Side-chain swaps in a nanobody against a GyrI-like protein

The starting design is a nanobody (VHH) of 122 residues that lays its CDR3 loop along a strand of its target, a GyrI-like small molecule binding domain-containing protein from Methanosarcina. All structures and binding outcomes here are computed, and none is measured.

Starting design: QVQLQESGGGLVQPGGSLRLSCSASGSVSNIDEMGWYRQALGKQRELVANIDSDGRINYIDSVKGRFTISRDNAKNMVYLQMNSLKPEDTAVYFCNALVISRGRSIVFDNYWGQGTQVTVSS

Target: MRAMPAARVVSVIYRGPYPGVEAVYNRVFSYLEENNLETFGPSRELYFSDPAEVPEEELTTETQIQVRER

Modelled complex:
Amino acid sequence: MRAMPAARVVSVIYRGPYPGVEAVYNRVFSYLEENNLETFGPSRELYFSDPAEVPEEELTTETQIQVRER
Amino acid sequence: QVQLQESGGGLVQPGGSLRLSCSASGSVSNIDEMGWYRQALGKQRELVANIDSDGRINYIDSVKGRFTISRDNAKNMVYLQMNSLKPEDTAVYFCNALVISRGRSIVFDNYWGQGTQVTVSS
């Protein structure tokens, strides 16, 4: 049983072609600062769609970022 | 799920004005933020302006004083009034909606429109 119910992971769901990714992450990091959270440790990427089988605008990835309170 | 549709792009002379509109449909009550991004040929997509559900607004420095973002929550619309347009503003402009969900983890889910071309040329 955890003593801290606050999220330890931030999941970033990105949809669409790769050139939009940096802008999405810039907003995530601003959110972390606003909420007194910081990243730590490695991130993990999960790919839900095969780029050989779906159009770019339907690609979906998830990046899991470990976070802790500052 | 959120769907976004932009309109209002076009060709305009330097110093001119355009007004972009973006309508949101689907699960619109969950949207935390809407905004406009742009992508010039061969460049990364960059933020132009955003507005959150509390009415907080952010602009990049190069558009401050020339562009105005506004949001009509009743119609789930966001607008970008672009005045004093310059050739440097030429880009495809994309509407963005951000949904932030809290549960066991925090989930950022971004939605994009298909883009509308803005061309500023003499």

Residues are numbered sequentially along each chain, not by an antibody scheme. Binder Ile106 and Phe108 form backbone hydrogen bonds with the target strand at Val9, Ser11 and Ile13, while the Phe108 ring rests among target Val10, Val12, Val28 and Tyr31. Salt bridges join binder Glu33 to target Arg27 and binder Asp109 to target Arg15. From the framework, Tyr37 and Arg45 reach the helical target residues Ala23 and Gly20, respectively. Each mutant is built from and compared with the parent sequence, meaning the best design so far.

1. The swap p.Leu98Phe changes a CDR3 leucine that lies against target Arg27. It is expected to enhance affinity, and the mutant becomes the parent sequence. Phe98 keeps that contact and also reaches target Val24, so the larger ring probably covers the helix surface better. Nearby, binder Asn110 gains contact with target Tyr14 and a hydrogen bond to the target Arg15 backbone, and binder Trp112 hydrogen-bonds to the same tyrosine.

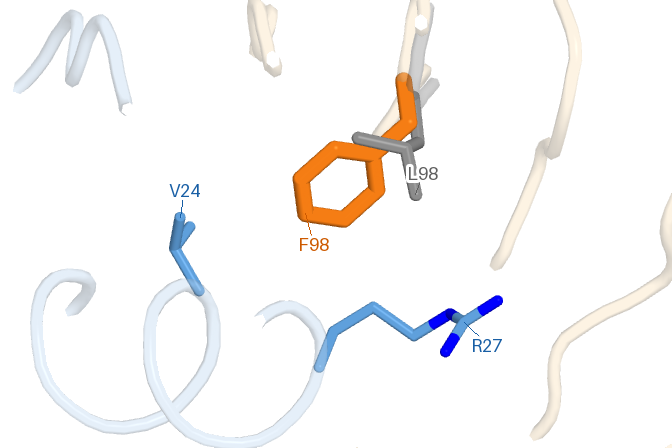
The swap p.Leu98Phe, with the old side chain in gray, the new one in orange, and target Val24 and Arg27 in blue. Here and below, any dashes link polar atoms that lie close in one sampled model; the description keeps to bonds found in a majority of the models.

2. This mutant combines p.Arg104Tyr and p.Asp109Gln in CDR3. Arg104 makes a backbone hydrogen bond to target Arg8, while Asp109 touches target Ile13 and pairs with target Arg15. The mutant is predicted to bind more tightly, and both swaps are carried forward. Tyr104 only grazes Arg8, and Gln109 stays on Ile13 without the salt bridge. Removing a positive charge beside Arg8 may help, but this mutant alone cannot divide the credit.

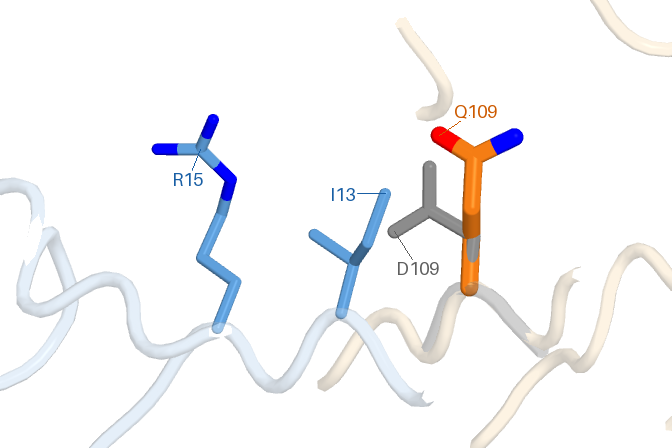
The swap p.Asp109Gln beside target Ile13 and Arg15.

3. The swap p.Asn110Asp alters a CDR3 residue that hydrogen-bonds to the target backbone at Ile13 and Arg15 and touches target Tyr14 and Val24. It is predicted to destabilize the complex greatly and is dropped. Asp110 loses the bond to Ile13, binder Trp112 loses its bond to Tyr14, and framework Gln44 and Arg45 lose contacts with target Pro19. Unlike asparagine, aspartate has no side-chain hydrogen bond donor, and its charge is probably costly to bury against the target backbone.

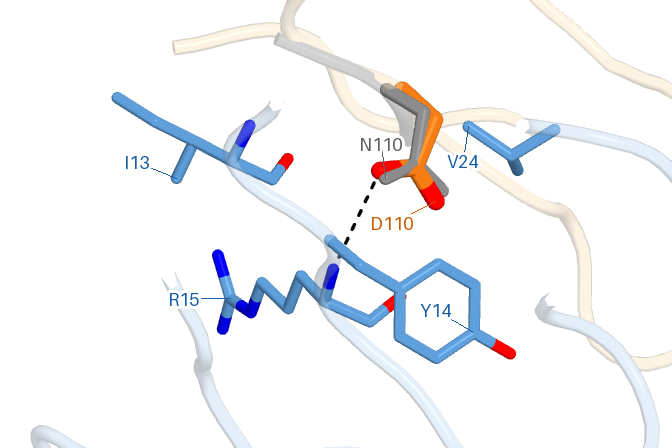
The swap p.Asn110Asp with target Ile13, Tyr14, Arg15 and Val24.

4. Here p.Gln109Asp accompanies p.Asn110Asp. In the parent sequence, Gln109 rests on target Ile13, and Asn110 contacts target Ile13, Tyr14, Arg15 and Val24. The pair is predicted to diminish binding sharply and is not kept. Asp109 restores the salt bridge to Arg15 and Asp110 retains its neighbors, but framework contacts with target Pro17 and Pro19 are lost. The recovered salt bridge apparently cannot pay for adjacent acidic residues here.

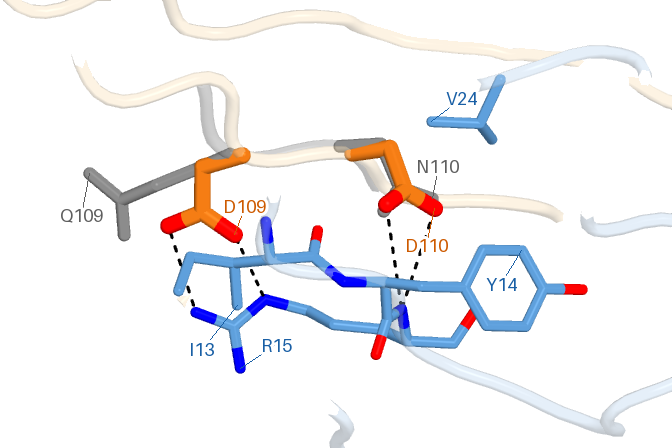
The swaps p.Asn110Asp and p.Gln109Asp with target Ile13, Tyr14, Arg15 and Val24.

5. On its own, p.Gln109Asp returns the glutamine on target Ile13 to the starting aspartate. It is expected to reduce affinity, so Gln109 stays. The salt bridge to target Arg15 forms again, yet binder Gln44 and Arg45 again lose contacts around target Pro17 and Pro19. This suggests that glutamine contributes to the gain in mutant 2, perhaps because the salt bridge does not repay the cost of stripping water from aspartate.

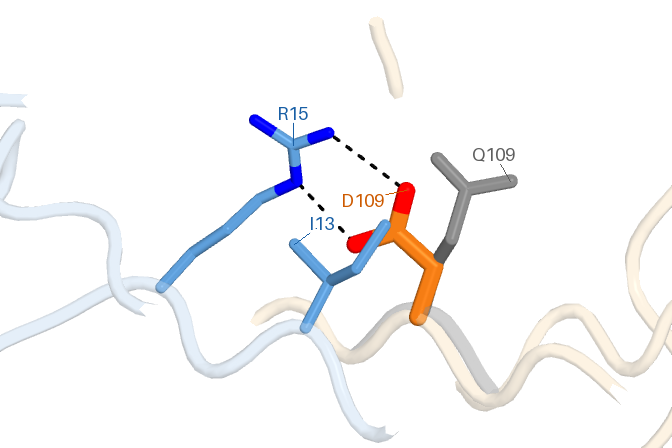
The swap p.Gln109Asp beside target Ile13 and Arg15.

6. The CDR3 swaps p.Ile100Val and p.Asn110Asp shorten a side chain that touches target Tyr31 and replace the asparagine bonded to target Ile13 and Arg15. The combination is predicted to be strongly deleterious and is discarded. No reliable binding arrangement emerges, so there are no new contacts to read. Asp110 could account for the loss, leaving the effect of Val100 unknown.

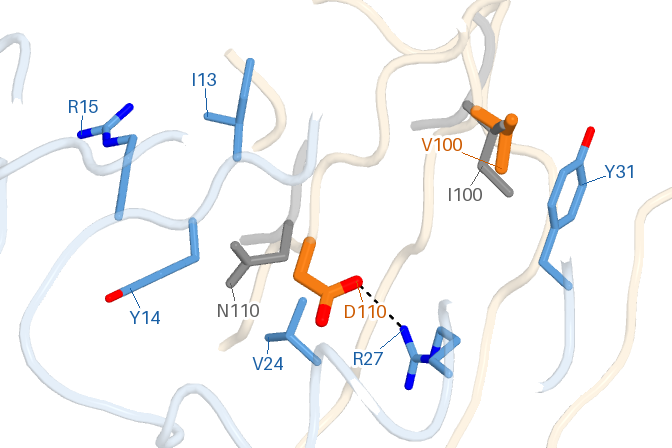
The swaps p.Asn110Asp and p.Ile100Val with target Ile13, Tyr14, Arg15, Val24, Arg27 and Tyr31.

7. This mutant pairs p.Ser105Thr, at a CDR3 serine that brushes target Val9, with p.Asn110Asp, at the asparagine lying along target Ile13 to Arg15. It is predicted to bind far more weakly, and the parent sequence stands. Thr105 only skims target Val9 and Ser11, while Asp110 loses its hydrogen bonds and keeps just target Val24. Aspartate is again the likely cause, and threonine cannot be judged separately.

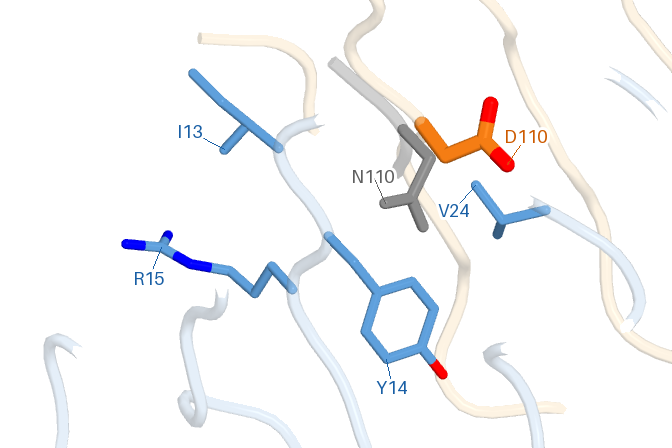
The swap p.Asn110Asp among target Ile13, Tyr14, Arg15 and Val24.

8. The swap p.Val107His replaces a CDR3 valine lying across target Ser11 and Ile13. It is expected to reduce affinity greatly and is set aside. His107 keeps Ser11 but loses Ile13, and binder Arg45 loses contacts with target Pro19 and Gly20, although binder Asp32 gains a salt bridge to target Arg27. A nonpolar, beta-branched residue favors strand geometry and probably fits against Ile13 better than a polar ring does.

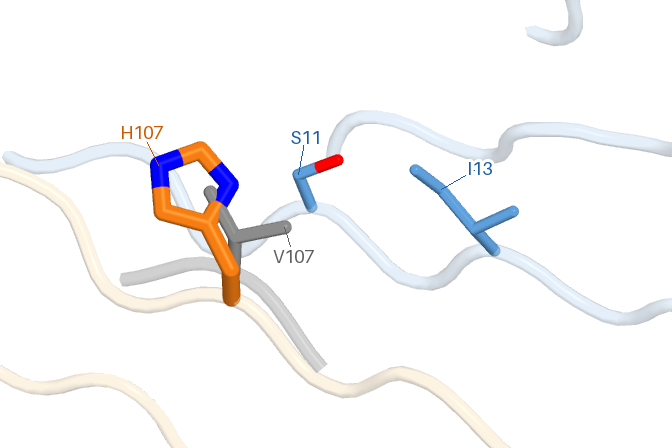
The swap p.Val107His with target Ser11 and Ile13.

9. With p.Asn110Gln, the amide side chain that sits by target Tyr14 and Val24 and bonds to the target Arg15 backbone grows by one carbon. This is predicted to destabilize the complex severely, so Asn110 remains. The mutant cannot be placed on the target with confidence. Since glutamine preserves the amide and aspartate the size, the site seems to need both asparagine's chemistry and its length.

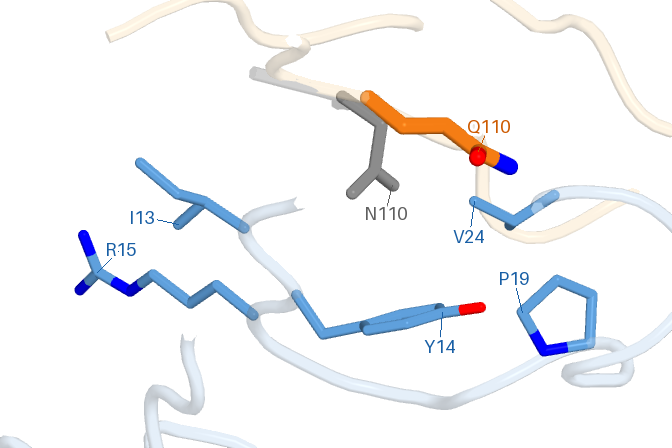
The swap p.Asn110Gln with target Ile13, Tyr14, Arg15, Pro19 and Val24.

10. The swap p.Ile106Pro changes a CDR3 residue that touches target Arg8 and Val10 and pairs with the target backbone at Val9 and Ser11. It is predicted to boost binding and joins the parent sequence. Proline has no backbone NH and gives up the bond to Val9, but it keeps Ser11 and Val10 and reaches target Tyr31. Its ring may hold the loop in a shape ready to bind. Elsewhere, binder Asp32 replaces Glu33 as the partner of target Arg27, binder Tyr37 moves from target Ala23 to Gly20, and binder Arg45 gains a salt bridge to target Glu57.

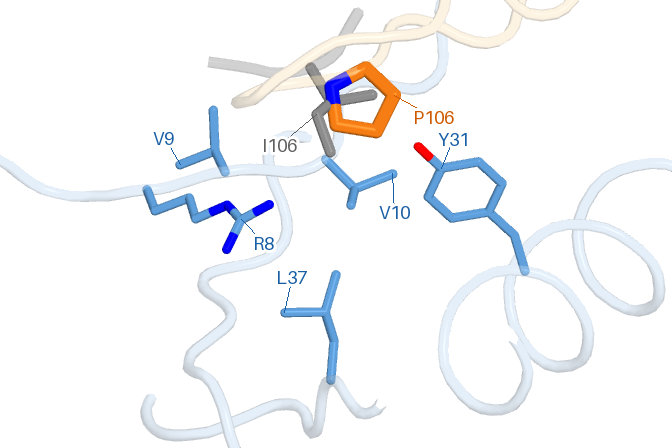
The swap p.Ile106Pro with target Arg8, Val9, Val10, Tyr31 and Leu37.

11. This mutant carries p.Asp32Asn in CDR1 and p.Ser105Val in CDR3. Asp32 pairs with target Arg27, while Ser105 touches target Val9 and hydrogen-bonds to its backbone. Together the swaps are predicted to be strongly deleterious, and neither is kept. Asn32 hardly reaches Arg27, whose salt bridge passes back to binder Glu33, and Val105 touches Val9 without the hydrogen bond. Either lost polar interaction could be responsible.

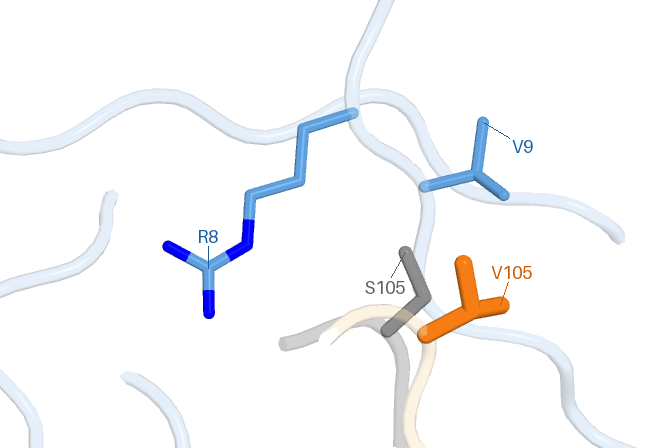
The swap p.Ser105Val beside target Arg8 and Val9.

12. The swap p.Phe98Asp puts a short acid in place of the ring covering target Val24 and Arg27. The mutant is predicted to bind far more weakly, so Phe98 stays. Asp98 makes only glancing contact with target Ala23, Val24 and Arg27, and binder Ile100 also leaves Arg27. Despite that arginine's charge, this patch appears to reward nonpolar bulk, consistent with phenylalanine also outdoing leucine.

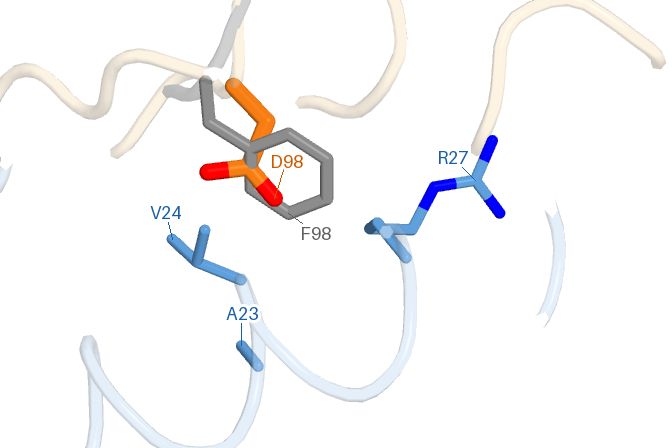
The swap p.Phe98Asp with target Ala23, Val24 and Arg27.

13. Here p.Tyr104Asp is combined with p.Phe108Met. Tyr104 rests on target Arg8 and bonds to it through the backbone, while Phe108 sits among target Val10, Val12, Val24, Arg27, Val28 and Tyr31. The pair is predicted to diminish binding greatly and is dropped. Met108 keeps the backbone pairing but loses Val12, Val24 and Arg27, and Asp104 scarcely meets target Arg8 and Val9. An underfilled hydrophobic pocket is a plausible cause, though neither swap is isolated.

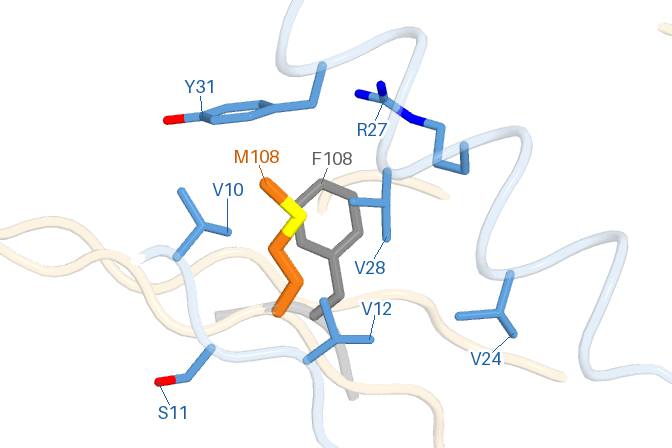
The swap p.Phe108Met with target Val10, Ser11, Val12, Val24, Arg27, Val28 and Tyr31.

14. The swap p.Pro106Leu replaces the proline that touches target Val10 and Tyr31 and bonds to target Ser11. It is expected to reduce affinity, and Pro106 is retained. Leu106 loses Tyr31, binder Glu33 and Tyr37 return to their starting partners, and the salt bridges of binder Asp32 and Arg45 disappear. This reversal supports the idea that proline influences how the whole nanobody sits.

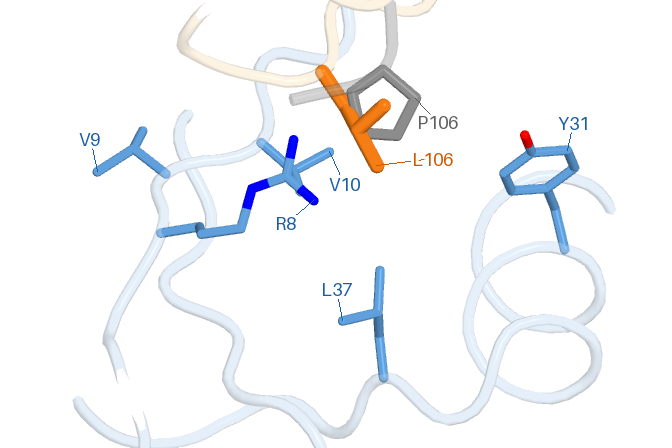
The swap p.Pro106Leu with target Arg8, Val9, Val10, Tyr31 and Leu37.

15. This mutant joins p.Pro106Leu, at the contact with target Val10 and Tyr31, to p.Val107Ile, at the contact with target Ser11 and Ile13. The swaps are predicted to destabilize the complex and are not carried forward. Ile107 keeps valine's partners. Leu106 regains the backbone bond to target Val9 but loses Tyr31, and the wider shifts of mutant 14 recur. Losing proline probably outweighs the added hydrogen bond.

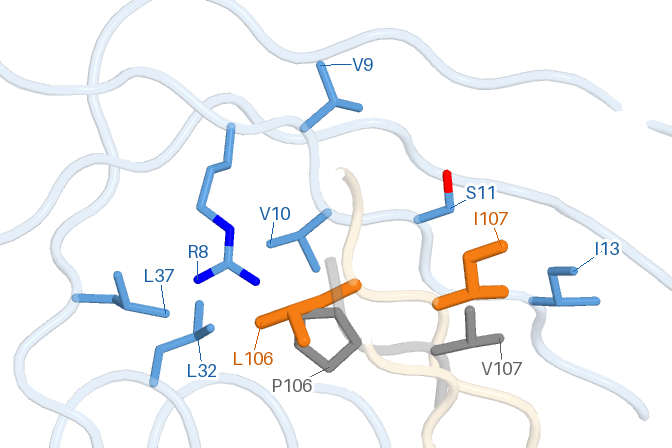
The swaps p.Pro106Leu and p.Val107Ile with target Arg8, Val9, Val10, Ser11, Ile13, Leu32 and Leu37.

16. Alone, p.Val107Ile enlarges the side chain lying on target Ser11 and Ile13. It is predicted to be about neutral, and the parent sequence is unchanged. Ile107 holds the same contacts, though binder Arg102 leaves target Tyr31. Unlike histidine, isoleucine is nonpolar and beta-branched, which likely explains why it is tolerated.

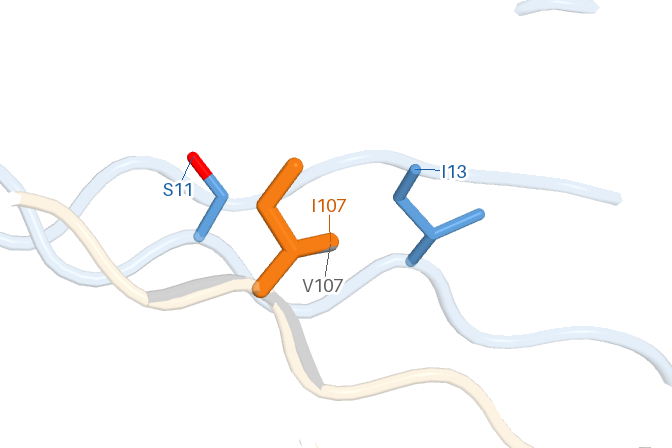
The swap p.Val107Ile beside target Ser11 and Ile13.

17. The swap p.Ser105Pro replaces the serine that touches target Val9 and hydrogen-bonds to its backbone. The mutant is predicted to bind much more weakly and is discarded. Pro105 still touches Val9 but lacks the hydrogen bond, and binder Tyr104 loses its backbone bond to target Arg8. Proline removes the hydroxyl and may bend the loop unfavorably at this position.

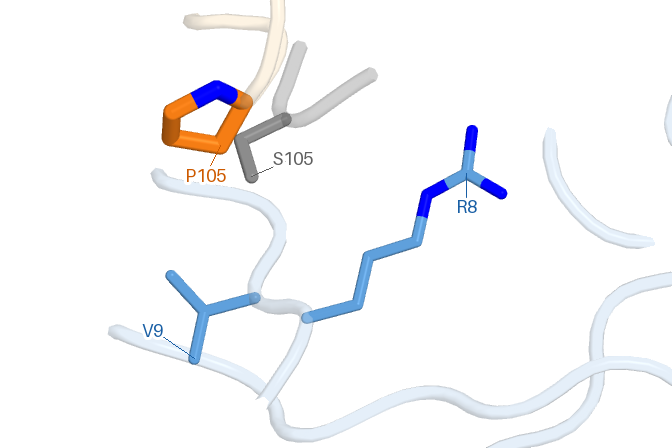
The swap p.Ser105Pro beside target Arg8 and Val9.

The best design overall is mutant 10, which carries p.Leu98Phe, p.Arg104Tyr, p.Ile106Pro and p.Asp109Gln. It is predicted to bind far more tightly than the starting design, and its interface is modelled with confidence.

Final design: QVQLQESGGGLVQPGGSLRLSCSASGSVSNIDEMGWYRQALGKQRELVANIDSDGRINYIDSVKGRFTISRDNAKNMVYLQMNSLKPEDTAVYFCNAFVISRGYSPVFQNYWGQGTQVTVSS

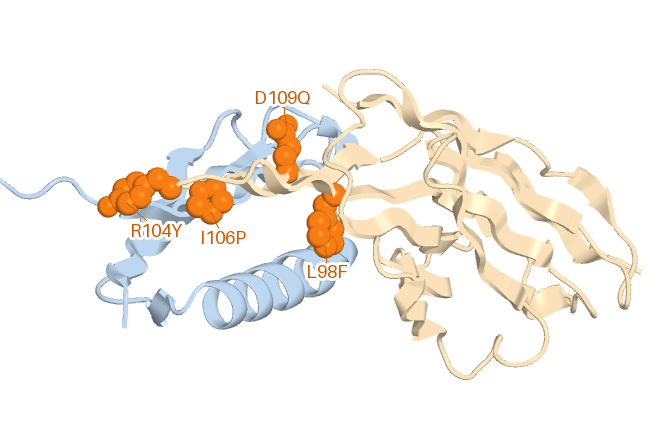
The whole final complex, with the target in pale blue, the binder in pale orange and the side chains that differ from the start as orange spheres.

For this target, the predictions favor a CDR3 that runs along the strand from Arg8 to Arg15 and turns nonpolar side chains toward the neighboring helix. On the binder, that means an aromatic ring at 98 over target Val24 and Arg27, proline at 106 against target Val10 and Tyr31, and valine or isoleucine at 107. Neutral glutamine is preferred to aspartate at 109, and asparagine at 110 is strongly preferred to both close relatives tried. Binder Phe108 fills the hydrophobic pocket between strand and helix, while Asp32, Tyr104 and Ser105 supply polar contacts. These look worth keeping, although the evidence comes mostly from combined swaps. Framework Tyr37, Arg45 and Trp112 complete the interface around target Pro17 to Gly20.

The predictions argue against aspartate at binder positions 98, 109 and 110, even with target arginines close by, and against glutamine at 110, histidine at 107 and proline at 105. They favor close fit and a suitable loop shape over simply adding a salt bridge or hydrogen bond.